# A nanobody against a bacterial nucleotidyltransferase domain-containing protein

A tryptophan projects from a helix at the centre of this site on the target, a bacterial nucleotidyltransferase domain-containing protein. All structures and binding outcomes here are computed, and none comes from an experiment.

Target sequence: MTDRDRDIARQFKAVIERCGVPVVKLILYGSRARGDATDESDLDLMVVLESADPDFDEAVERVAWQVGFDSGIVVSTVVFTRDELEKSPLRCSPFVNTVQREGIAV

Starting nanobody: EVQLVESGGGLVQAGGSLRLSCAASGSTSNIREQRWYRQAPGKQRELVASILRSEFVKYVDSVKGRFTISRDNAENTLYLQMNSLKPEDTAVYYCWDLVKVGVHHRYWGQGTQVTVSS

Predicted starting complex, target first:
């Protein structure tokens, strides 16, 4: 993960929090976290929210697009609630295990 | 899969206008974002404009007020209206679609040449 990648992720976090989205944590994962990204790689973010709401999902997508446009990359998001990650079968999924192994908290 | 074909490029004098079209075919229902890029000779490809599935638009500063991105969802066609063209707008223009089916997939058109003479 480059300093630029970290700055982009932090900008994303700041903007969605200002929109009132209840962010519990933000995790950068994928090739940029592993260090094998190209300039054309997505910046992959897992967004963990306190609660689910279609308005929060829409805000996350819009802010990802805005930050991605301004940064010249594609910001890709997946959204989970804290409860889904702590208390549901998703906590054992290969995807969540991969993010826990390689992800970097922002 | 999505296939993209650009058209509408050509030679125009400075101050003139062109409208570029990008026809999309294939599995177009999962398109999340569409962009126009351009590449001038000897330069890197650069972003010009973007439109989100929810129809929010964004432009780079060098084209704001002169270019308008839009789309016709019934025809699966993306447009770039280019007004007040300048010689520095000379480039090959590409459309680009971002599709989400699990992961992101990116599709490029072949490009259309825009040449602005002074």
């Amino acid at each position: 993960m480059t300093d630029r990648d970290r700055d982009i992720a932090r900008q994303f976090k700041a903007v969605i929090e200002r929109c009132g989205v209840p962010v519990v944590k933000l995790i950068l994962y994928g090739s940029r976290a592993r260090g094998d990204a190209t300039d054309e790689s997505d910046l992959d973010l897992m967004v963990v929210l306190e609660s689910a709401d279609p308005d929060f999902d829409e805000a996350v997508e819009r802010v990802a697009w805005q930050v991605g446009f301004d940064s010249g990359i594609v910001v890709s998001t997946v959204v989970f609630t804290r409860d889904e990650l702590e208390k549901s079968p998703l906590r054992c999924s290969p995807f969540v295990n991969t993010v826990q192994r390689e992800g970097i908290a922002v | 899969e999505v296939q993209l074909v650009e058209s509408g490029g050509g030679l125009v004098q400075a101050g003139g206008s062109l409208r570029l079209s990008c026809a999309a075919s294939g599995s177009t229902s999962n398109i999340r974002e569409q962009r126009w890029y351009r590449q001038a000779p000897g330069k890197q490809r650069e972003l010009v404009a973007s439109i989100l599935r929810s129809e929010f638009v964004k432009y780079v500063d060098s084209v704001k007020g002169r270019f308008t991105i839009s789309r016709d969802n019934a025809e699966n066609t993306l447009y770039l209206q280019m007004n007040s063209l300048k010689p520095e707008d000379t480039a090959v223009y590409y459309c680009w679609d971002l599709v989400k089916v699990g992961v992101h997939h990116r599709y490029w058109g072949q490009g259309t040449q825009v040449t602005v003479s002074s």

Numbering runs sequentially along each chain, without an antibody scheme. Target Trp65 shares its helix with Glu58, Glu61, Arg62, Phe69 and Asp70. The binder surrounds Trp65 with Glu33 from CDR1 and Ser50, Leu52, Phe56 and Lys58 from CDR2. Its CDR3 reaches a target strand at Val74 and an acidic loop at Glu40 and Asp42. Every swap is in the binder, and each mutant is built on and compared with the baseline, the best design so far.

## The charged edges and Phe69

The first mutant is Phe56→Asp + Arg106→Gln. Phe56 rests against target Arg62 and Trp65, while Arg106 pairs with target Asp42, hydrogen-bonds to the Glu40 backbone and lies against Val74. The pair is predicted to improve binding and becomes the baseline. Asp56 keeps the Trp65 contact and forms a salt bridge with Arg62, and Gln106 hydrogen-bonds to Asp42. Binder Lys100 and His104 trade earlier hydrogen bonds for links to target Glu61. Better charge matching may explain the gain, though neither swap is isolated.

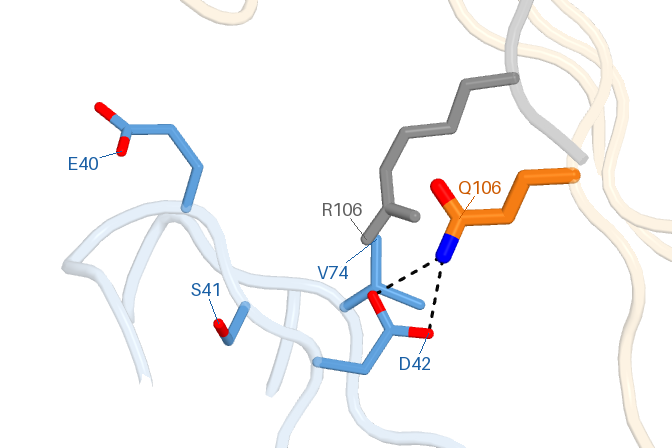
Arg106→Gln, with the old side chain gray, the new one orange, and target Glu40, Ser41, Asp42 and Val74 blue. Here and below, any dashes link polar atoms that lie close in one sampled model; the description keeps to bonds found in a majority of the models.

Tyr59→Asp + Leu98→Ile changes residues that only graze target Phe69 and Val74, respectively. Predicted affinity is much lower. The replacements make equally faint contact, so the interface offers no explanation.

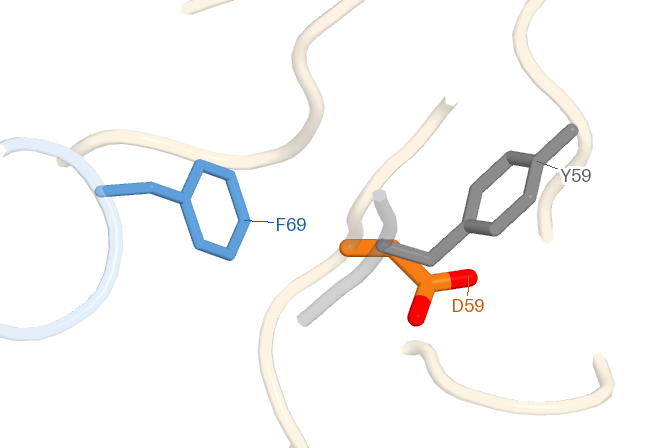
Tyr59→Asp beside target Phe69.

In Ser54→Glu + Gln106→Ile, the serine brushes target Arg62 and the glutamine hydrogen-bonds to target Asp42. This mutant is predicted to bind more weakly. Glu54 finds no lasting partner, Ile106 merely skims target Val74, and binder Lys100 and His104 release target Glu61, which binder Arg53 takes up. Removing a polar group from beside the acidic loop plausibly contributes.

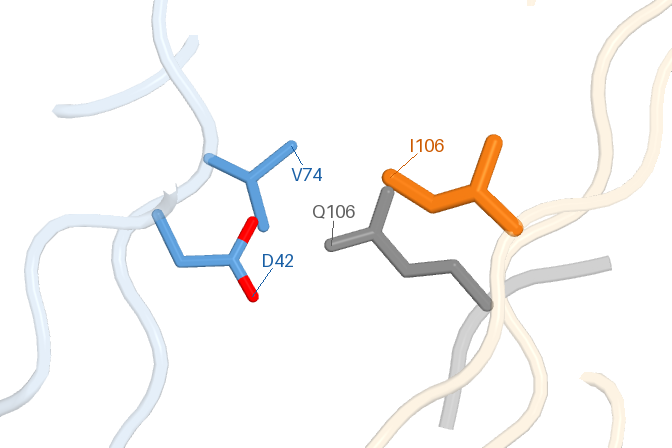
Gln106→Ile with target Asp42 and Val74.

## The helix glutamates and the neighbouring strand

Arg53→Tyr + Glu55→Gly replaces two CDR2 residues that have no consistent contact with the target. Predicted affinity is higher, and both swaps are kept. Tyr53 lies across target Glu58 and Glu61 and hydrogen-bonds to Glu58, while Gly55 stays unengaged. Binder Arg35 gains a hydrogen bond to the target Ile73 backbone, and binder His104 loses its bond to Glu61. Tyrosine seems suited to glutamates, offering a ring for their carbon chains and a hydroxyl for a carboxylate, but glycine may also ease the loop's turn.

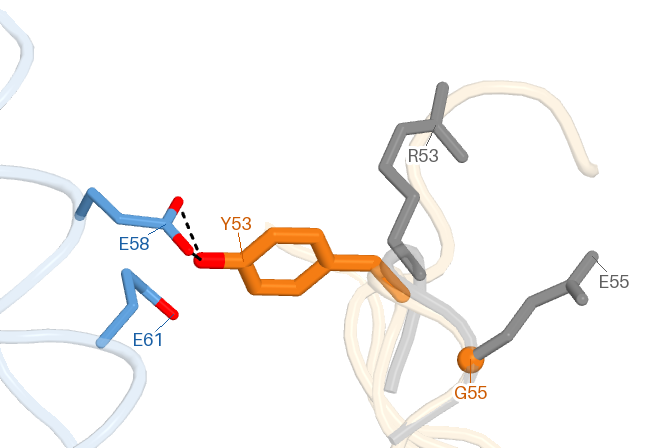
Arg53→Tyr + Glu55→Gly with target Glu58 and Glu61.

Tyr53→Trp + Val103→Ile alters that tyrosine and a CDR3 valine just within reach of target Val78. Predicted binding is essentially unchanged, so the baseline stands. Trp53 leans on Glu58 without the hydrogen bond, and Ile103 settles against Val78. The added packing may offset lost bonds, including those to target Ile73 and Ser76.

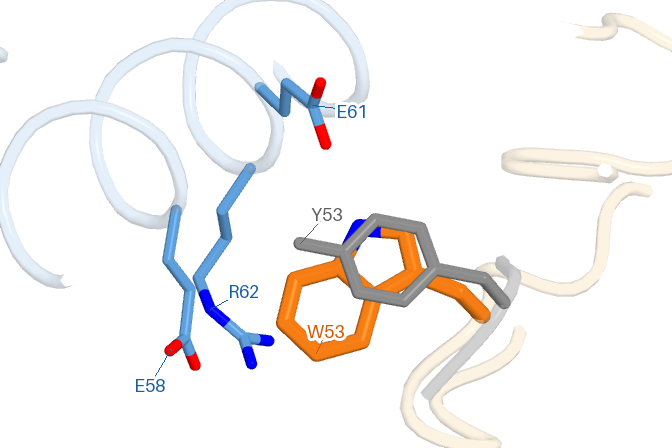
Tyr53→Trp near target Glu58, Glu61 and Arg62.

Arg35→Ile + Lys100→Arg involves the hydrogen bond to target Ile73 and a salt bridge to target Glu61. By the model, the mutant is far less likely to bind. No reliable arrangement of the complex emerges. Arginine preserves the lysine's charge, whereas isoleucine's side chain cannot donate a hydrogen bond, making position 35 the likelier cause.

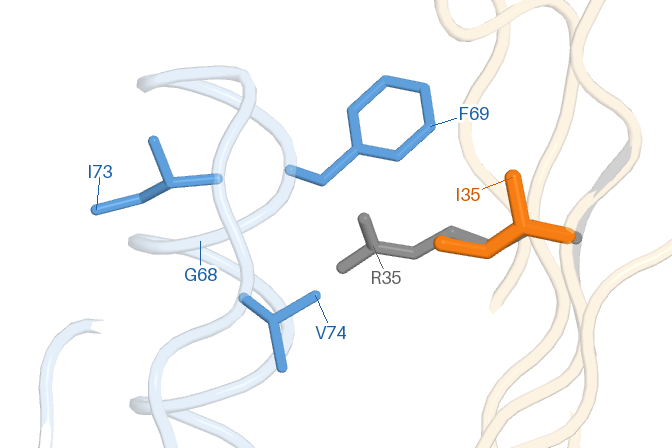
Arg35→Ile laid onto the baseline pose, near target Phe69, Ile73 and Val74.

Arg35→Gly + Trp96→Tyr changes the same arginine and the CDR3 tryptophan that covers target Val74. It is predicted to impair binding severely. The nanobody docks differently, with Gly35 unengaged and Tyr96 against target Leu90. One or both original side chains probably help locate the binder on the strand.

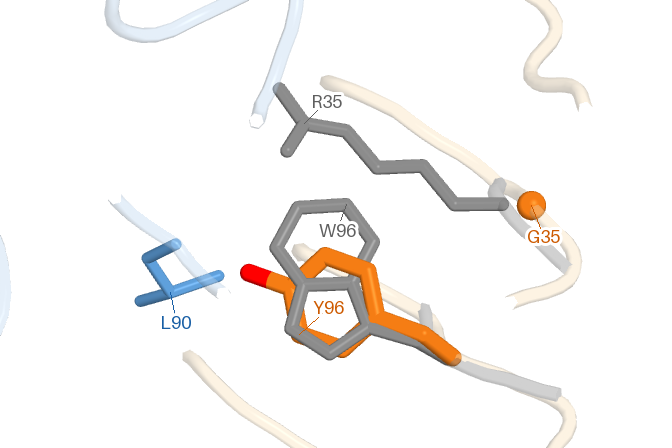
Arg35→Gly + Trp96→Tyr near target Leu90, with the old binder laid onto the new pose.

Tyr53→Ala + Lys58→Arg swaps the ring over the target glutamates and a lysine that runs along target Trp65, Gln66 and Phe69 to pair with Asp70. Predicted affinity falls sharply. Arg58 reproduces the lysine's contacts, but Ala53 no longer holds the helix, which points to the missing ring.

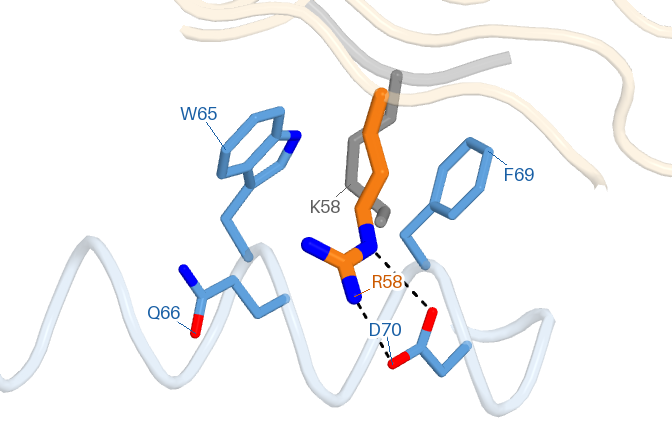
Lys58→Arg with target Trp65, Gln66, Phe69 and Asp70.

## Trp65 and its flanks

In Ser50→Arg + Ser54→Asp, the first serine hydrogen-bonds to target Trp65 and sits against Phe69, and the second lightly meets target Arg62. The mutant is predicted to bind far more weakly. The model cannot place it with confidence, perhaps because arginine is too long for the space beside the two aromatic rings.

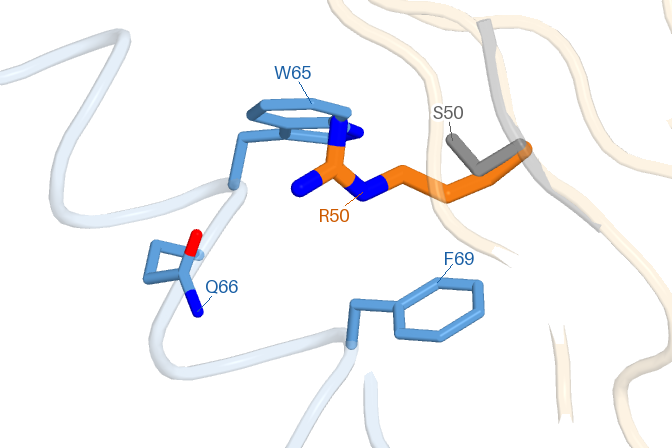
Ser50→Arg laid onto the baseline pose, with target Trp65, Gln66 and Phe69.

Val101→Arg + His104→Tyr lies within CDR3, where Val101 has no regular partner and His104 contacts target Ser76 and Thr77, hydrogen-bonding to the serine. This mutant is predicted to bind more tightly and becomes the baseline. Tyr104 hydrogen-bonds to target Glu61, and binder Arg32 now rests against that glutamate too. Tyrosine's longer reach may be responsible, although Arg101, despite making no lasting contact, could complement the site's negative charge.

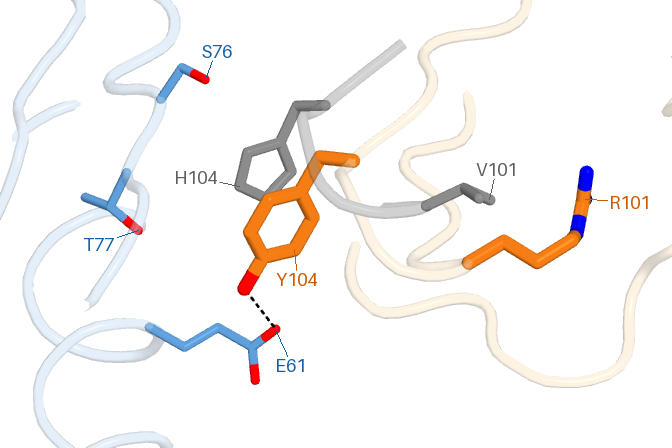
Val101→Arg + His104→Tyr with target Glu61, Ser76 and Thr77.

Ser54→Asp + Tyr104→Arg replaces a serine that now hydrogen-bonds to target Arg62 and the tyrosine bonded to target Glu61. Predicted affinity holds level, and neither swap is adopted. Asp54 forms a salt bridge with Arg62, while Arg104 only grazes target Ser76, so a gain and a loss may cancel. Tolerance of Asp54 here casts suspicion on Arg50 in the earlier pair.

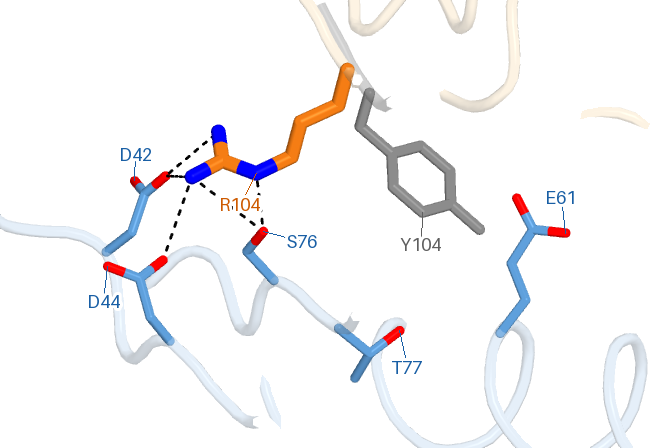
Tyr104→Arg among target Asp42, Asp44, Glu61, Ser76 and Thr77.

Leu52→Trp + Tyr59→Asp changes a leucine lying against target Trp65 and the tyrosine at the fringe of target Phe69. The combination is predicted to impair binding. Trp52 spreads over target Glu61, Arg62 and Trp65, while binder Arg32 and Tyr53 lose their packing against Glu61 and binder Lys100 regains its salt bridge. Crowding is plausible, but Asp59, still peripheral, also features in an earlier loss.

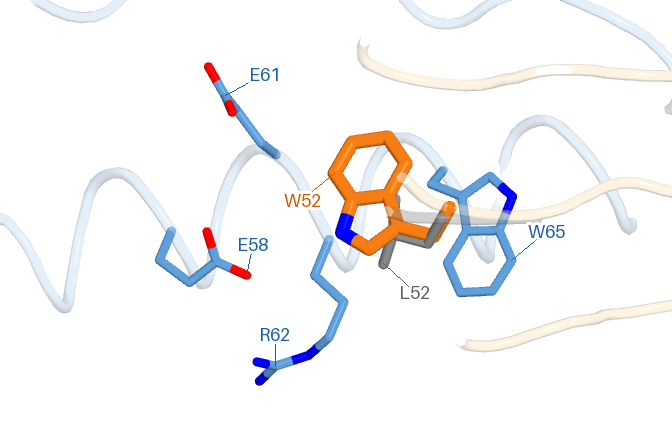
Leu52→Trp with target Glu58, Glu61, Arg62 and Trp65.

Ser50→Arg + Leu52→Glu swaps two direct neighbours of target Trp65. Binding is much less likely, by the model, and no dependable complex forms. This repeats the earlier result with Arg50, though a carboxylate against the indole ring could be costly in itself.

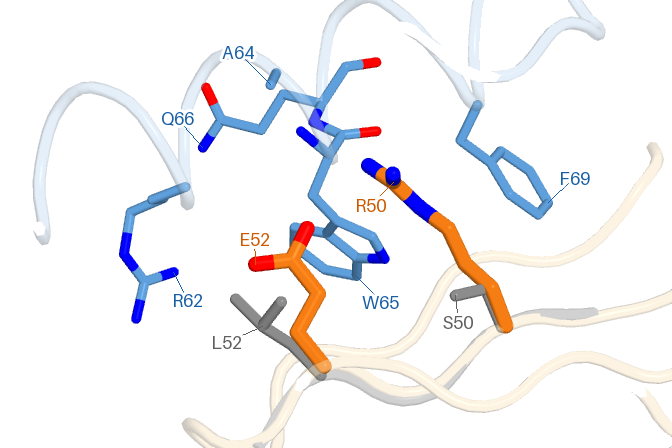
Ser50→Arg + Leu52→Glu laid onto the baseline pose, around target Arg62, Trp65 and Phe69.

## Along the helix from Glu58 to Phe69

Ser54→Thr + Tyr59→Phe modifies the hydrogen-bond partner of target Arg62 and the ring near target Phe69. Predicted binding is about the same, and the baseline stays. Thr54 retains only a glancing contact and Phe59 remains marginal, suggesting that neither the serine's bond nor the tyrosine's hydroxyl is essential.

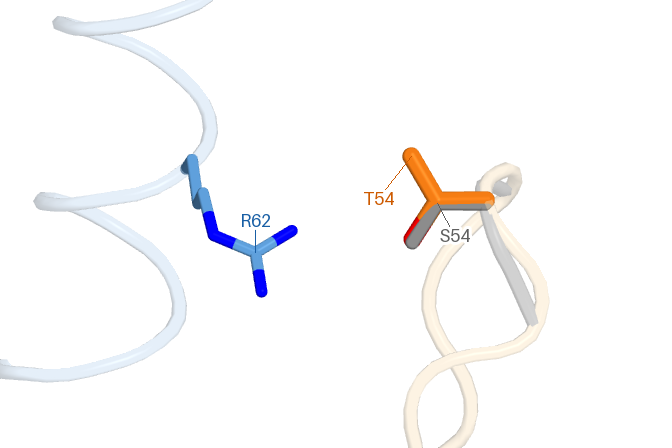
Ser54→Thr beside target Arg62.

Tyr53→Lys + Tyr59→Phe combines the same peripheral swap with a change to the ring over target Glu58 and Glu61. Predicted affinity is far lower. Lys53 engages neither glutamate despite its opposite charge, and binder Arg35 loses its backbone bond. Since Phe59 appears tolerated, position 53 probably needs a ring's shape more than a positive charge.

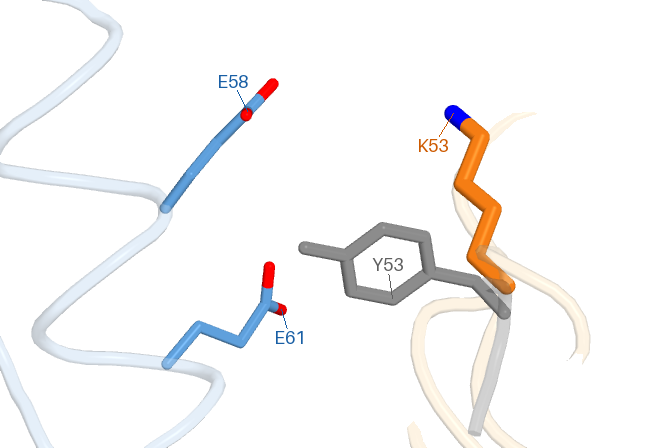
Tyr53→Lys with target Glu58 and Glu61.

Glu33→Ile + Leu52→Phe replaces two residues that press against target Trp65, with Glu33 also hydrogen-bonding to it. The pair is predicted to impair binding greatly, leaving the binder's placement uncertain. The lost polar partner, the added bulk or both could be responsible.

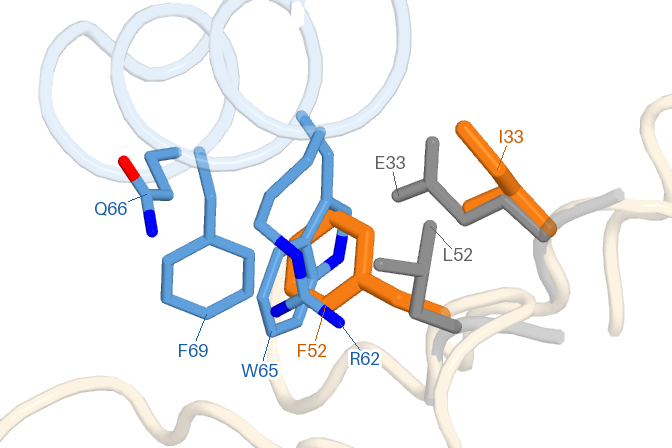
Glu33→Ile + Leu52→Phe laid onto the baseline pose, with target Arg62, Trp65 and Phe69.

Leu52→Phe + Tyr104→Phe alters that leucine and the hydroxyl bonded to target Glu61. This mutant is predicted to bind much more weakly, again without a trustworthy structure. The Arg104 mutant gives up the same bond with no net penalty, so a poor fit of Phe52 is the stronger suspect.

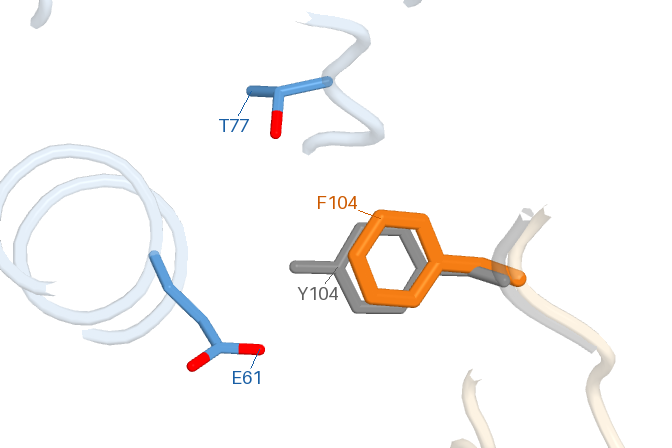
Tyr104→Phe laid onto the baseline pose, near target Glu61 and Thr77.

In Arg32→Tyr + Leu52→Gly, the arginine lies along target Glu61 in a salt bridge and the leucine covers target Trp65. Modelled affinity drops steeply, and the binder has no well-defined position. Losing a charge pair and a hydrophobic contact could each explain this.

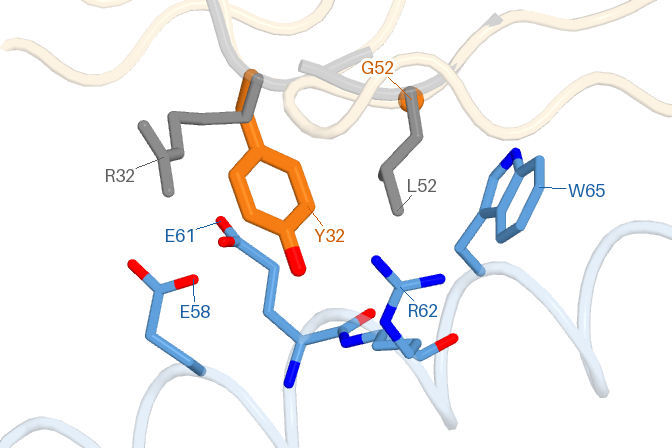
Arg32→Tyr + Leu52→Gly laid onto the baseline pose, with target Glu58, Glu61, Arg62 and Trp65.

Tyr53→Ser + Ser54→Tyr exchanges the ring over the target glutamates with the serine bonded to target Arg62. By the model, the result is far less likely to bind. Tyr54 contacts target Glu58 and Arg62 and hydrogen-bonds to Glu61, but Ser53 is unengaged, and binder Arg35 and Tyr104 lose their hydrogen bonds. A ring one position along apparently cannot substitute for Tyr53.

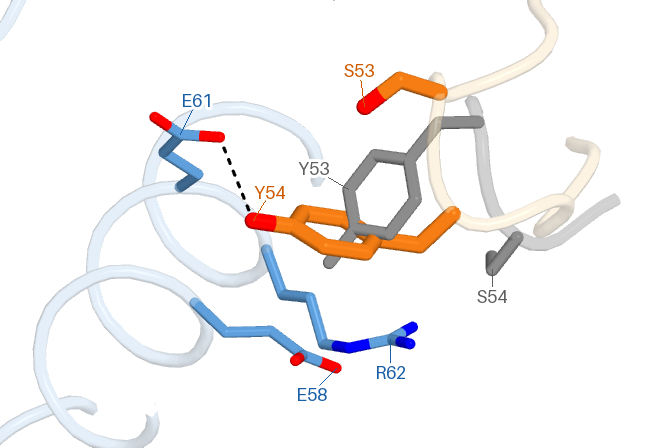
Tyr53→Ser + Ser54→Tyr with target Glu58, Glu61 and Arg62.

## The whole interface

The best design carries Arg53→Tyr + Glu55→Gly + Phe56→Asp + Val101→Arg + His104→Tyr + Arg106→Gln. It is predicted to bind far more tightly than the starting nanobody, with a confidently modelled interface.

Final nanobody: EVQLVESGGGLVQAGGSLRLSCAASGSTSNIREQRWYRQAPGKQRELVASILYSGDVKYVDSVKGRFTISRDNAENTLYLQMNSLKPEDTAVYYCWDLVKRGVYHQYWGQGTQVTVSS

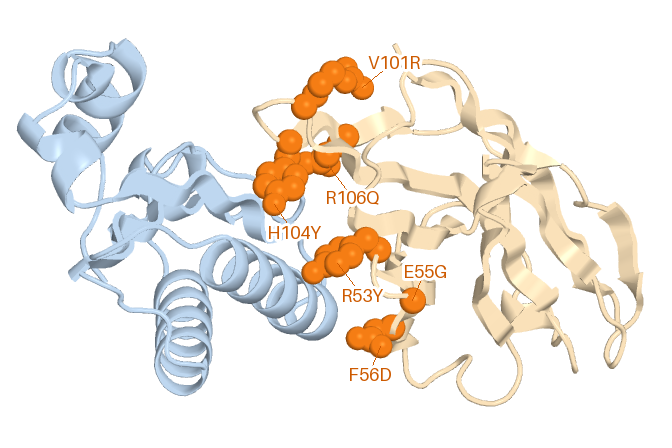
The final complex, with the target pale blue, the binder pale orange and side chains that differ from the start as orange spheres.

The predictions favor a close fit around target Trp65 and Phe69: hydrogen bonds from binder Glu33 and a small Ser50, and packing from Leu52, Leu47 and Val60. A long basic side chain at binder position 58 spans both rings to reach target Asp70. Further along the helix, they favor an aromatic residue at binder position 53, Arg32 and Tyr104 facing target Glu61, and Asp56 opposite target Arg62. Binder Arg35 and Trp96 hold target Ile73 and Val74, and a polar residue at 106 suits target Asp42.

Because the swaps come in pairs, these individual preferences are inferences. Binder position 54 appears to accept small polar or acidic side chains. The predictions argue against arginine at 50, replacing Leu52, removing the ring at 53, aspartate at 59, and giving up Arg35.